Substitutions in an antibody Fv designed against Doc toxin

The target was the death on curing protein (Doc toxin) from Xanthomonadales.

Target sequence (residues cited without a prefix): MKIRYTRSAQQDLRDLLHYGLAHWPGTAVAFVTQLRARLESTLTQHPRAGRKGREKGTREFVLAGTRHIVVYLPPSESNPDVIVVRVLHGAQQWPEQTEEA

Starting Fv (heavy chain H: and light chain L:, each numbered sequentially): VH: EVQLLESGGGVVQPGGSLRLSCAASGFTVSNSSMNWVRQAPGRGLEWVSAIDKILKFDYYADSVKGRFTISRDNSKNTLYLQMNSLRAEDTAVYYCAKNTWVLVNGLLTEIIEYWGQGTLVTVSS VL: DIVMTQSPLSLPVTPGEPASISCRSSQSLVKYKGINFLDWYLQKPGQSPQLLIYLASNRASGVPDRFSGSGSGTDFTLKISRVEAEDVGVYYCMQSYNYPLTFGQGTRLEIK

The predicted pose of the binder on its target:
């Protein structure tokens, strides 16, 4: 089982990194690196632990200790991998776009 | 002094495979974002692939996704591009390129600053 | 994907005269703190690309001050105040706003 990211999810993390580098440059890299490591650890250990997401077929959870919502597709019989669809800050609206992986 | 030296180019038939190498010196490959950019004969520059230092994502142009794999070997300080299922349109000079951090208006970000000399890949039947 | 469009594609210039190259993106390249993620490269004949201008208006190390970049959002310009023979080559704009990174088609500058 692998953790894969859509183009939108990759962009969400790059945007978070750029935001952090603009506002708290001394800690931004560590924050984003740890956030990614923690979401991957959570999904590896508990790939179905999130609640049913707002988009069909998705699940979502709030990453503990943060306001970030991870939206993902859990493993299925046809696809053993977890696909991270978005990494949103809690104030962001979703779904608000028609972005695709 | 940052230096990048590409190798592994050559002539290959369609459907074949090649692995390009980019030997780096003057910096540690794992500490930089790195890119592959290609240029078909008589044509413009086309970005092919990147590996991100911070987020550690691999990125690919749609034209190569699923066929090319970017990787690095830290013990050899070398970046690789594994190219499979090669097509005539993959014929190009392939450049290795390194990012550098810059600070502009309080934003710390990356730019592509250093380029190798390139290695020619020719895909012909 | 963000499409980058350059004009002109061919630019013959008399030495000592100014030159101007336009680059337009299919979407805004502005991000945090008003920064435009647009870079300019020069590829001299037989050479690898070299960085000239980064983030729209910042001159790379060792680049002469006759080169300047301007613009914001979707419209960008590279200017050479007085063209010299060593400026011959192909100029590319590139956006670094999002992956995939994309280049303009190139502008070939030649001495006439």
């Amino acid at each position: 089982m692998k953790i894969r990211y859509t183009r939108s999810a990759q962009q969400d993390l790059r945007d978070l990194l750029h935001y952090g580098l603009a506002h708290w440059p001394g800690t931004a890299v560590a924050f984003v690196t740890q956030l990614r490591a923690r979401l991957e650890s959570t999904l590896t250990q508990h790939p179905r632990a999130g609640r049913k997401g707002r988009e069909k077929g998705t699940r979502e959870f709030v990453l503990a200790g943060t306001r970030h919502i991870v939206v993902y597709l859990p493993p299925s019989e046809s696809n053993p991998d977890v696909i991270v669809v978005r990494v949103l800050h809690g104030a962001q609206q979703w779904p608000e776009q028609t972005e695709e992986a | 002094e940052v230096q990048l030296l590409e190798s592994g180019g050559g002539v290959v038939q369609p459907g074949g495979s090649l692995r390009l190498s980019c030997a780096a010196s003057g910096f540690t490959v794992s500490n930089s974002s790195m890119n592959w950019v290609r240029q078909a004969p008589g044509r413009g520059l086309e970005w092919v692939s990147a590996i991100d230092k911070i987020l550690k994502f691999d990125y690919y142009a749609d034209s190569v996704k699923g066929r090319f794999t970017i990787s690095r070997d830290n013990s050899k300080n070398t970046l690789y591009l594994q190219m499979n299922s090669l097509r005539a349109e993959d014929t190009a000079v392939y450049y290795c390129a390194k990012n550098t951090w810059v600070l502009v208006n309080g934003l710390l970000t990356e730019i592509i600053e250093y380029w190798g000399q390139g290695t020619l890949v020719t895909v012909s039947s | 994907d963000i499409v980058m469009t350059q004009s002109p594609l061919s630019l013959p210039v008399t030495p000592g005269e100014p030159a101007s190259i336009s680059c337009r993106s299919s979407q805004s390249l502005v991000k945090y703190k008003g920064i435009n993620f647009l870079d300019w490269y020069l590829q001299k004949p037989g050479q690898s690309p070299q960085l000239l201008i980064y983030l729209a208006s910042n001159r790379a190390s060792g680049v002469p001050d006759r080169f300047s970049g301007s613009g914001s959002g979707t419209d960008f310009t590279l200017k050479i105040s007085r063209v010299e023979a060593e400026d011959v080559g192909v100029y590319y704009c590139m956006q670094s706003y999002n992956y995939p990174l994309t280049f303009g088609q190139g502008t070939r500058l030649e001495i006439k």

All structures and outcomes described here are computed predictions, plausible but not verified by measurement.

The first candidate carried H:Tyr59→Asn, replacing a CDR-H2 ring that lay against target Gln10. Predicted binding dropped, and the starting design remained the incumbent. The asparagine only grazed Gln10 and Arg14, and L:Tyr97 lost its backbone hydrogen bond to Arg14. The shorter side chain probably could not cover Gln10 as tyrosine had.

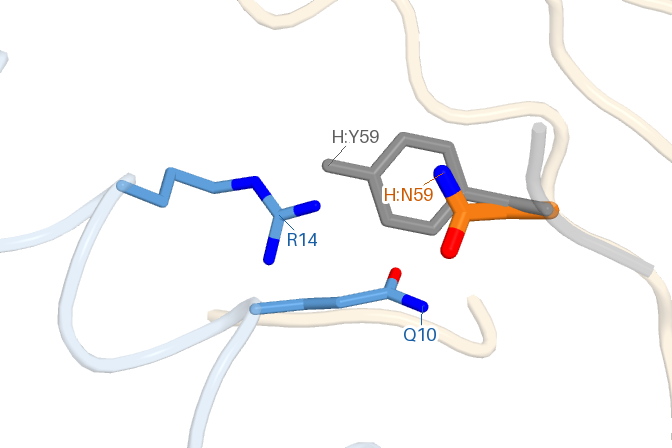
H:Tyr59→Asn is shown with the old side chain in gray, the new one in orange, and target Gln10 and Arg14 in blue. Each close-up shows one of several predicted models, with close polar atoms joined by dashes; some don't hold up in repeat predictions, and the text doesn't count them.

H:Leu107→Ala shortened a CDR-H3 residue that touched Leu21 and Ala22. Modelled affinity was higher than the incumbent's, and the substitution was kept. Alanine retained only the Ala22 contact, but neighbouring H:Leu108 gained a backbone-to-backbone hydrogen bond with Leu21. L:Lys31 settled against His18, and L:Tyr32 reached His23 while losing its bond to the Asp15 backbone. The small side chain may have let the loop approach the target helix more closely.

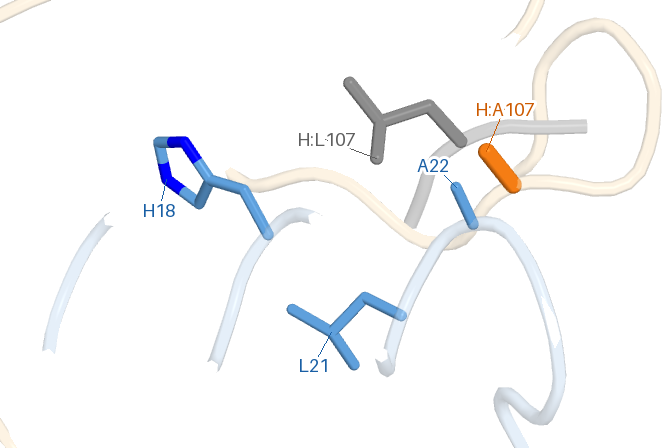
H:Leu107→Ala is shown with target His18, Leu21 and Ala22.

H:Leu108→Pro replaced the residue that made this new backbone bond and rested on Leu21 and Pro25. For this variant, computed affinity was similar to that of the incumbent, which was retained. Proline kept both nonpolar contacts but, having no amide hydrogen, lost the bond. A new backbone hydrogen bond from L:Tyr99 to Gln11 may have compensated.

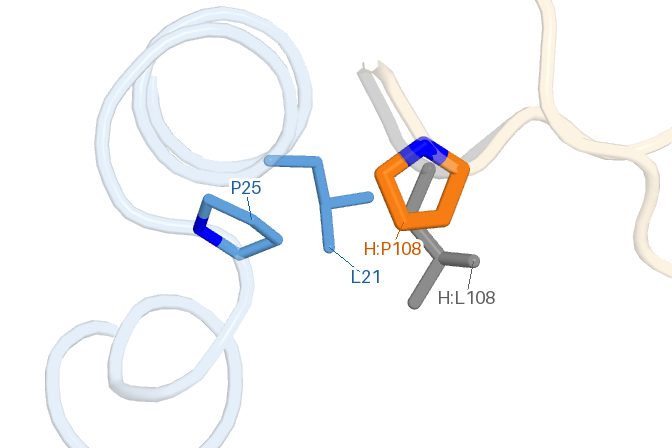
H:Leu108→Pro is shown with target Leu21 and Pro25.

The next candidate combined L:Val30→Leu and L:Tyr32→Val in CDR-L1 with L:Tyr97→Lys and L:Asn98→Lys in CDR-L3. L:Val30 had no stable contact, L:Tyr32 lay against His18, Tyr19 and His23, L:Tyr97 grazed Gln11, Arg14 and His18, and L:Asn98 hydrogen-bonded to Gln11. Predicted binding stayed level, and the set was not adopted. L:Leu30 remained out of contact, L:Val32 met Tyr19 and Ala22, L:Lys97 made backbone hydrogen bonds to Gln11 and Arg14, and L:Lys98 touched Gln11 without bonding. Gains and losses may have cancelled.

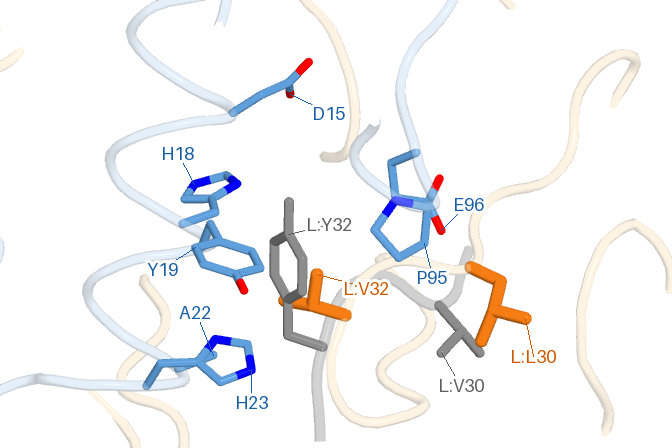
L:Tyr32→Val and L:Val30→Leu are shown with target residues including Asp15, His18, Tyr19, Ala22 and His23.

H:Tyr59→Leu and L:Tyr97→Trp together changed the ring on Gln10 and the one lightly touching Gln11, Arg14 and His18. Affinity appeared lower in the model, and the incumbent stood. The tryptophan lay against Asp15 and His18 and bonded through its backbone to Gln11 and Arg14. However, the leucine scarcely reached Gln10, and L:Lys31 lost its salt bridge with Asp15 and its hydrogen bond to His18. Either substitution could have been responsible.

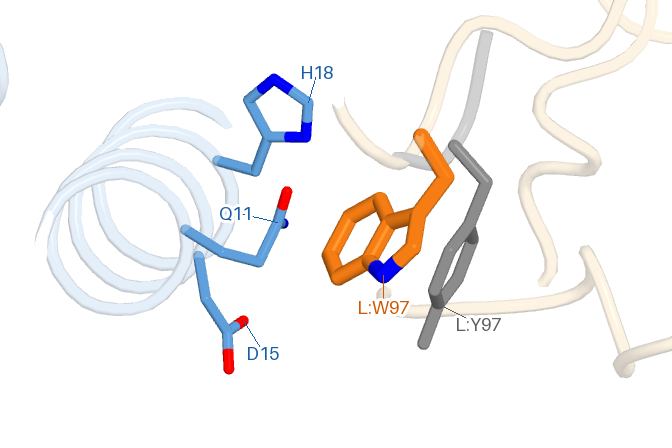
L:Tyr97→Trp is shown with target Gln11, Asp15 and His18.

H:Tyr59→Phe removed only the hydroxyl from the ring on Gln10. This variant had lower predicted affinity than the incumbent and was discarded. Phenylalanine still covered Gln10, while L:Tyr99 gained a backbone bond to Gln11 and L:Lys31 lost its packing against His18. The hydroxyl seemed to matter, although the contacts did not show why.

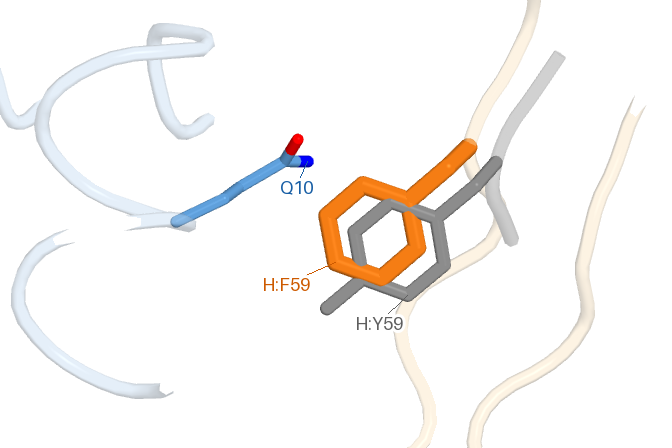
H:Tyr59→Phe is shown with target Gln10.

H:Lys56→Tyr, H:Ala107→Val, L:Lys33→Gly and L:Phe37→Arg were introduced together. H:Lys56 grazed Arg36 and H:Ala107 touched Ala22. In CDR-L1, L:Lys33 lay against Ala22 and hydrogen-bonded to its backbone, and L:Phe37 rested on His18. Predicted binding dropped sharply, and none was kept. H:Tyr56 and H:Val107 made the same contacts as before, but L:Gly33 lost hold of the target and L:Arg37 hardly reached His18. The bonds from H:Leu108 to Leu21 and L:Lys31 to His18 also disappeared. The grip on this end of the helix probably loosened, though no single cause was isolated.

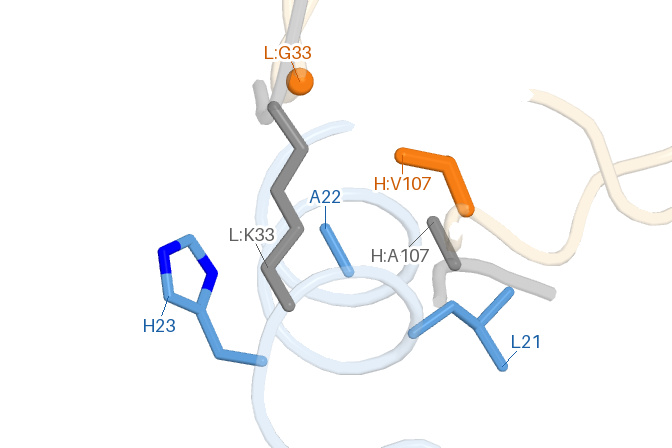
H:Ala107→Val and L:Lys33→Gly are shown with target Leu21, Ala22 and His23.

L:Lys33→Tyr alone replaced the lysine bonded to the Ala22 backbone. Modelled affinity was far lower than that of the incumbent, which stayed in place. The tyrosine leaned on His23 and hydrogen-bonded to it, and the binding pose shifted. H:Leu55 lost contact with Leu17, H:Leu108 lost its bond to Leu21, and L:Lys31 lost its packing against His18. A flexible amine probably suited the exposed carbonyls at the helix end better than a bulky ring did.

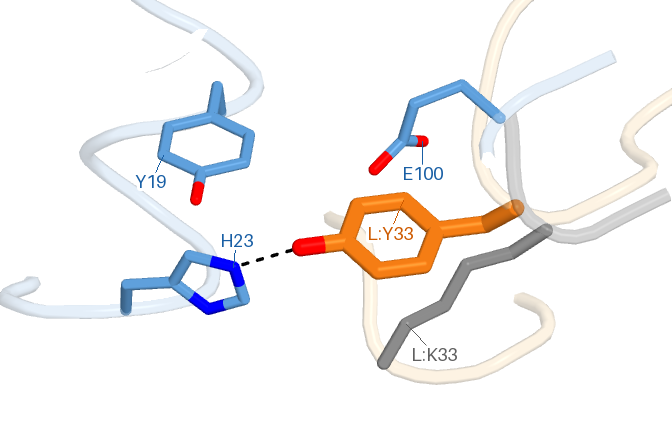
L:Lys33→Tyr is shown with target Tyr19, His23 and Glu100, with the old binder laid onto the new pose.

H:Ile54→Met altered a CDR-H2 residue seated on the hydrophobic pair Leu17 and Val29. For this variant, computed affinity was lower, so isoleucine stayed. Methionine held both contacts, and H:Leu55 gained one with Val32, so the contacts did not explain the result. A more rigid, β-branched side chain may have been preferable here.

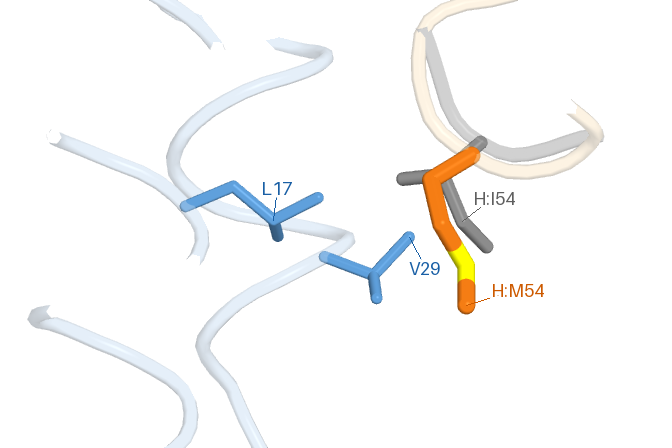
H:Ile54→Met is shown with target Leu17 and Val29.

Another candidate joined H:Ile54→Val, H:Leu103→Thr, L:Tyr32→Ser and L:Asn98→Lys. H:Ile54 sat on Leu17 and Val29, H:Leu103 in CDR-H3 had no lasting contact, L:Tyr32 covered His18, Tyr19 and His23, and L:Asn98 bonded to Gln11. Predicted binding rose, and all four entered the incumbent. Valine kept both hydrophobic contacts, threonine remained clear of the target, serine only skimmed Tyr19, Ala22 and His23, and lysine touched Gln11 without the bond. These reduced contacts did not account for the gain, which could not be assigned to any one substitution.

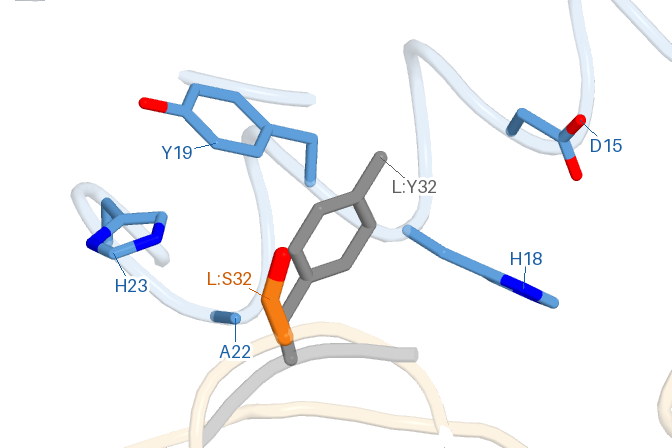
L:Tyr32→Ser is shown with target Asp15, His18, Tyr19, Ala22 and His23.

L:Lys33→Ile replaced a lysine that now touched His23 as well as Ala22 and still bonded to the Ala22 backbone. Affinity appeared lower in the model, and the lysine was retained. Isoleucine kept only the packing against Ala22. Its shorter reach and lack of a side-chain hydrogen-bond donor were the likely causes.

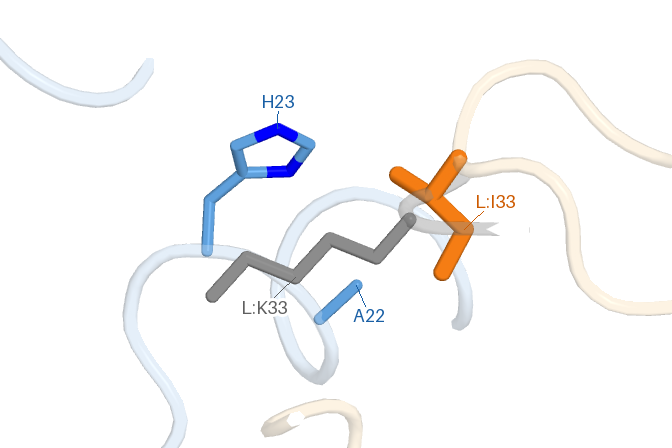
L:Lys33→Ile is shown with target Ala22 and His23.

H:Leu108→Pro was then paired with L:Leu101→Phe. H:Leu108 rested on Leu21 and Pro25 and bonded to the Leu21 backbone, whereas L:Leu101 in CDR-L3 had no stable contact. This variant had higher predicted affinity and became the incumbent. Proline again kept the packing without the bond, and phenylalanine reached Arg14. Backbone hydrogen bonds formed from H:Tyr60 to Arg7 and from L:Tyr97 to Arg14, while H:Leu55 left Leu17. Aromatic rings pair well with arginine, and proline alone had been neutral, so phenylalanine was the likelier contributor, although it was not tested separately.

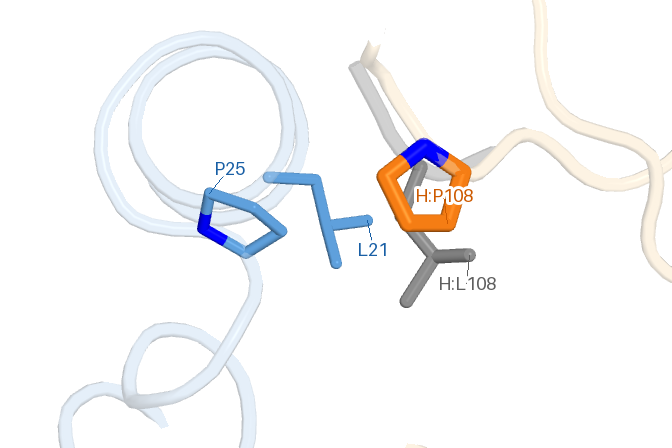
H:Leu108→Pro is shown with target Leu21 and Pro25.

The following candidate carried H:Leu55→Val, H:Tyr59→Trp, L:Tyr99→Pro and L:Pro100→Ile. In CDR-H2, H:Leu55 nestled among Leu13, Arg14 and Val32 with a backbone bond to Arg36, and H:Tyr59 covered Gln10. In CDR-L3, L:Tyr99 lay against Arg14 and L:Pro100 grazed Arg7. Predicted binding dropped, leaving the incumbent unchanged. Valine kept the Arg36 bond but exchanged its packing partners for Leu17. H:Trp59 added contact with Gln11, L:Pro99 added a backbone bond to it, and L:Ile100 pressed on Arg7, which lost its bond to H:Tyr60. Withdrawal from Leu13 and Val32 may have outweighed the additions.

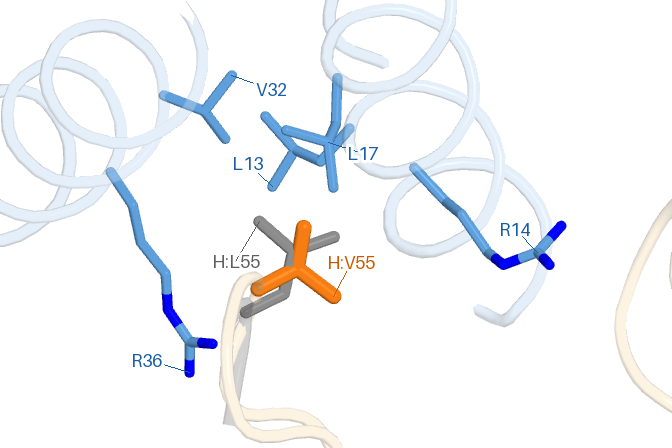
H:Leu55→Val is shown with target Leu13, Arg14, Leu17, Val32 and Arg36.

H:Leu55→Ile, H:Phe57→Arg, H:Tyr59→Ile and L:Phe101→Met were tested as a set. H:Leu55 touched Leu13, Arg14 and Val32, and nearby H:Phe57 lay among Tyr5, Gln10, Leu13 and Arg36. H:Tyr59 met Gln10 and L:Phe101 met Arg14. Modelled affinity was far lower than the incumbent's, and the set was rejected. The Fv could not be placed reliably, so its new contacts were unknown. A positive charge in the partly hydrophobic site beside Arg36 was one plausible cause.

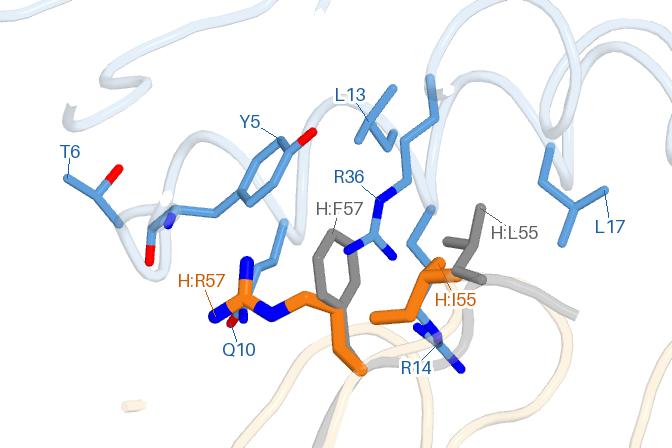
H:Leu55→Ile and H:Phe57→Arg are laid onto the earlier design's pose, with target residues including Tyr5, Gln10, Leu13, Arg14 and Arg36.

H:Gly106→Lys, L:Lys31→Ala, L:Tyr99→Pro and L:Pro100→Gly came next. H:Gly106 in CDR-H3 skimmed Leu21 and Pro25. L:Lys31 in CDR-L1 formed a salt bridge with Asp15 and a hydrogen bond to His18, while lying near the like charge of Arg14. L:Tyr99 touched Arg14 and L:Pro100 grazed Arg7. For this variant, computed affinity was lower, and the incumbent stood. L:Ala31 made no lasting contact, whereas the other three positions kept theirs and H:Leu55 regained Leu17. Losing the lysine's polar interactions probably cost more than relieving its repulsion saved, though the other substitutions may have contributed.

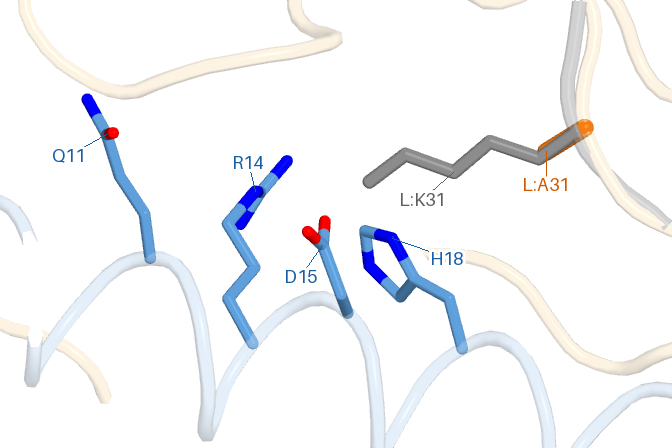
L:Lys31→Ala is shown with target Gln11, Arg14, Asp15 and His18.

A further candidate combined H:Leu55→Phe, H:Phe57→Lys, H:Tyr59→Trp and L:Tyr99→Phe. The three heavy-chain residues together covered Tyr5, Gln10, Leu13, Arg14, Val32 and Arg36, and L:Tyr99 lay against Arg14. Predicted binding dropped steeply, and the candidate was discarded. No dependable pose emerged from which to read contacts. A cation had again replaced H:Phe57, suggesting that this site tolerated positive charge poorly, but both such candidates also changed H:Leu55 and H:Tyr59.

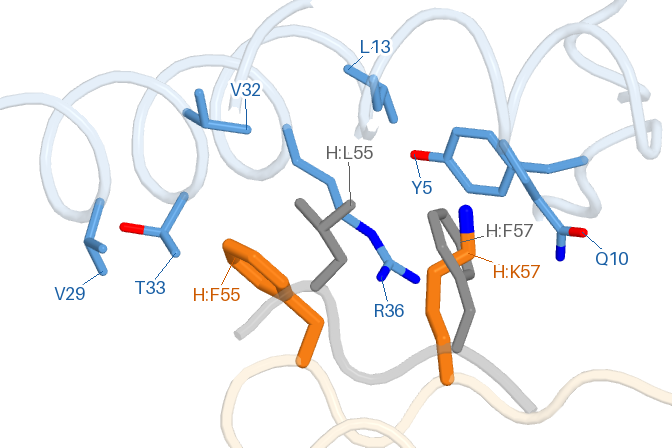
H:Leu55→Phe and H:Phe57→Lys are laid onto the earlier design's pose, with target residues including Tyr5, Gln10, Leu13, Val32 and Arg36.

H:Ser32→Ala changed a CDR-H1 residue with no stable target contact. Affinity appeared about the same in the model, and serine was retained. Alanine likewise stayed clear of the target, which probably explained the lack of effect.

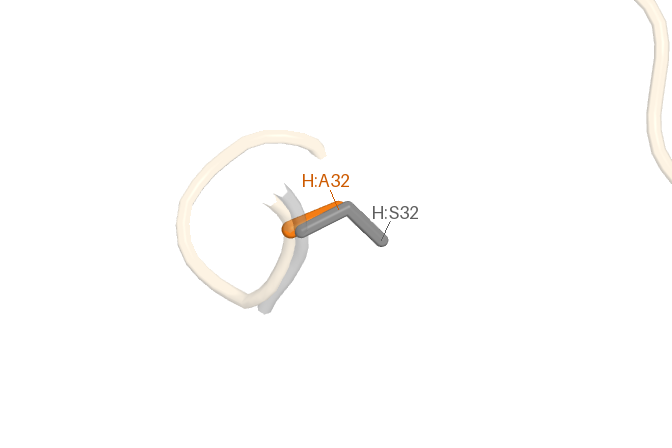
H:Ser32→Ala is shown with no target residue close enough to be drawn.

The best design overall carried H:Ile54→Val, H:Leu103→Thr, H:Leu107→Ala, H:Leu108→Pro, L:Tyr32→Ser, L:Asn98→Lys and L:Leu101→Phe. Its predicted binding was far better than that of the starting Fv, and its interface was modelled with confidence.

Final Fv: VH: EVQLLESGGGVVQPGGSLRLSCAASGFTVSNSSMNWVRQAPGRGLEWVSAIDKVLKFDYYADSVKGRFTISRDNSKNTLYLQMNSLRAEDTAVYYCAKNTWVTVNGAPTEIIEYWGQGTLVTVSS VL: DIVMTQSPLSLPVTPGEPASISCRSSQSLVKSKGINFLDWYLQKPGQSPQLLIYLASNRASGVPDRFSGSGSGTDFTLKISRVEAEDVGVYYCMQSYKYPFTFGQGTRLEIK

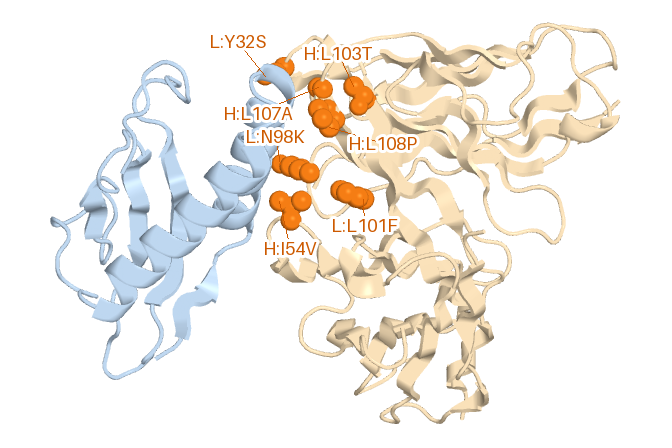
The final complex is shown with the target in pale blue, the binder in pale orange, and side chains that differ from the start as orange spheres.

Taken together, the predictions favored a binder that followed the target helix from Arg7 to His23 and placed hydrophobic CDR-H2 side chains between it and the next helix. These were a β-branched residue at H:54 on Leu17 and Val29, leucine at H:55 on Leu13 and Val32, phenylalanine at H:57 beside Tyr5 and Arg36, and specifically tyrosine at H:59 on Gln10. The target's charges were met by H:Asp62 and L:Asp1 at Arg7, by L:Tyr99, L:Phe101 and the CDR-L3 backbone at Arg14, and by L:Lys31 at Asp15. Toward the helix end, the favored design had L:Phe37 on His18, H:Trp101 and H:Pro108 on Leu21, and both the small H:Ala107 and L:Lys33 on Ala22.

The predictions argued against replacing H:Tyr59 or L:Lys33, and against methionine at H:54 or leucine at H:107. Less certainly, because the evidence came from combined substitutions, they disfavored positive charge at H:57 and the loss of H:Leu55 or L:Lys31. Positions L:32, L:98 and H:108 tolerated change, and added contacts alone were a poor guide to predicted affinity.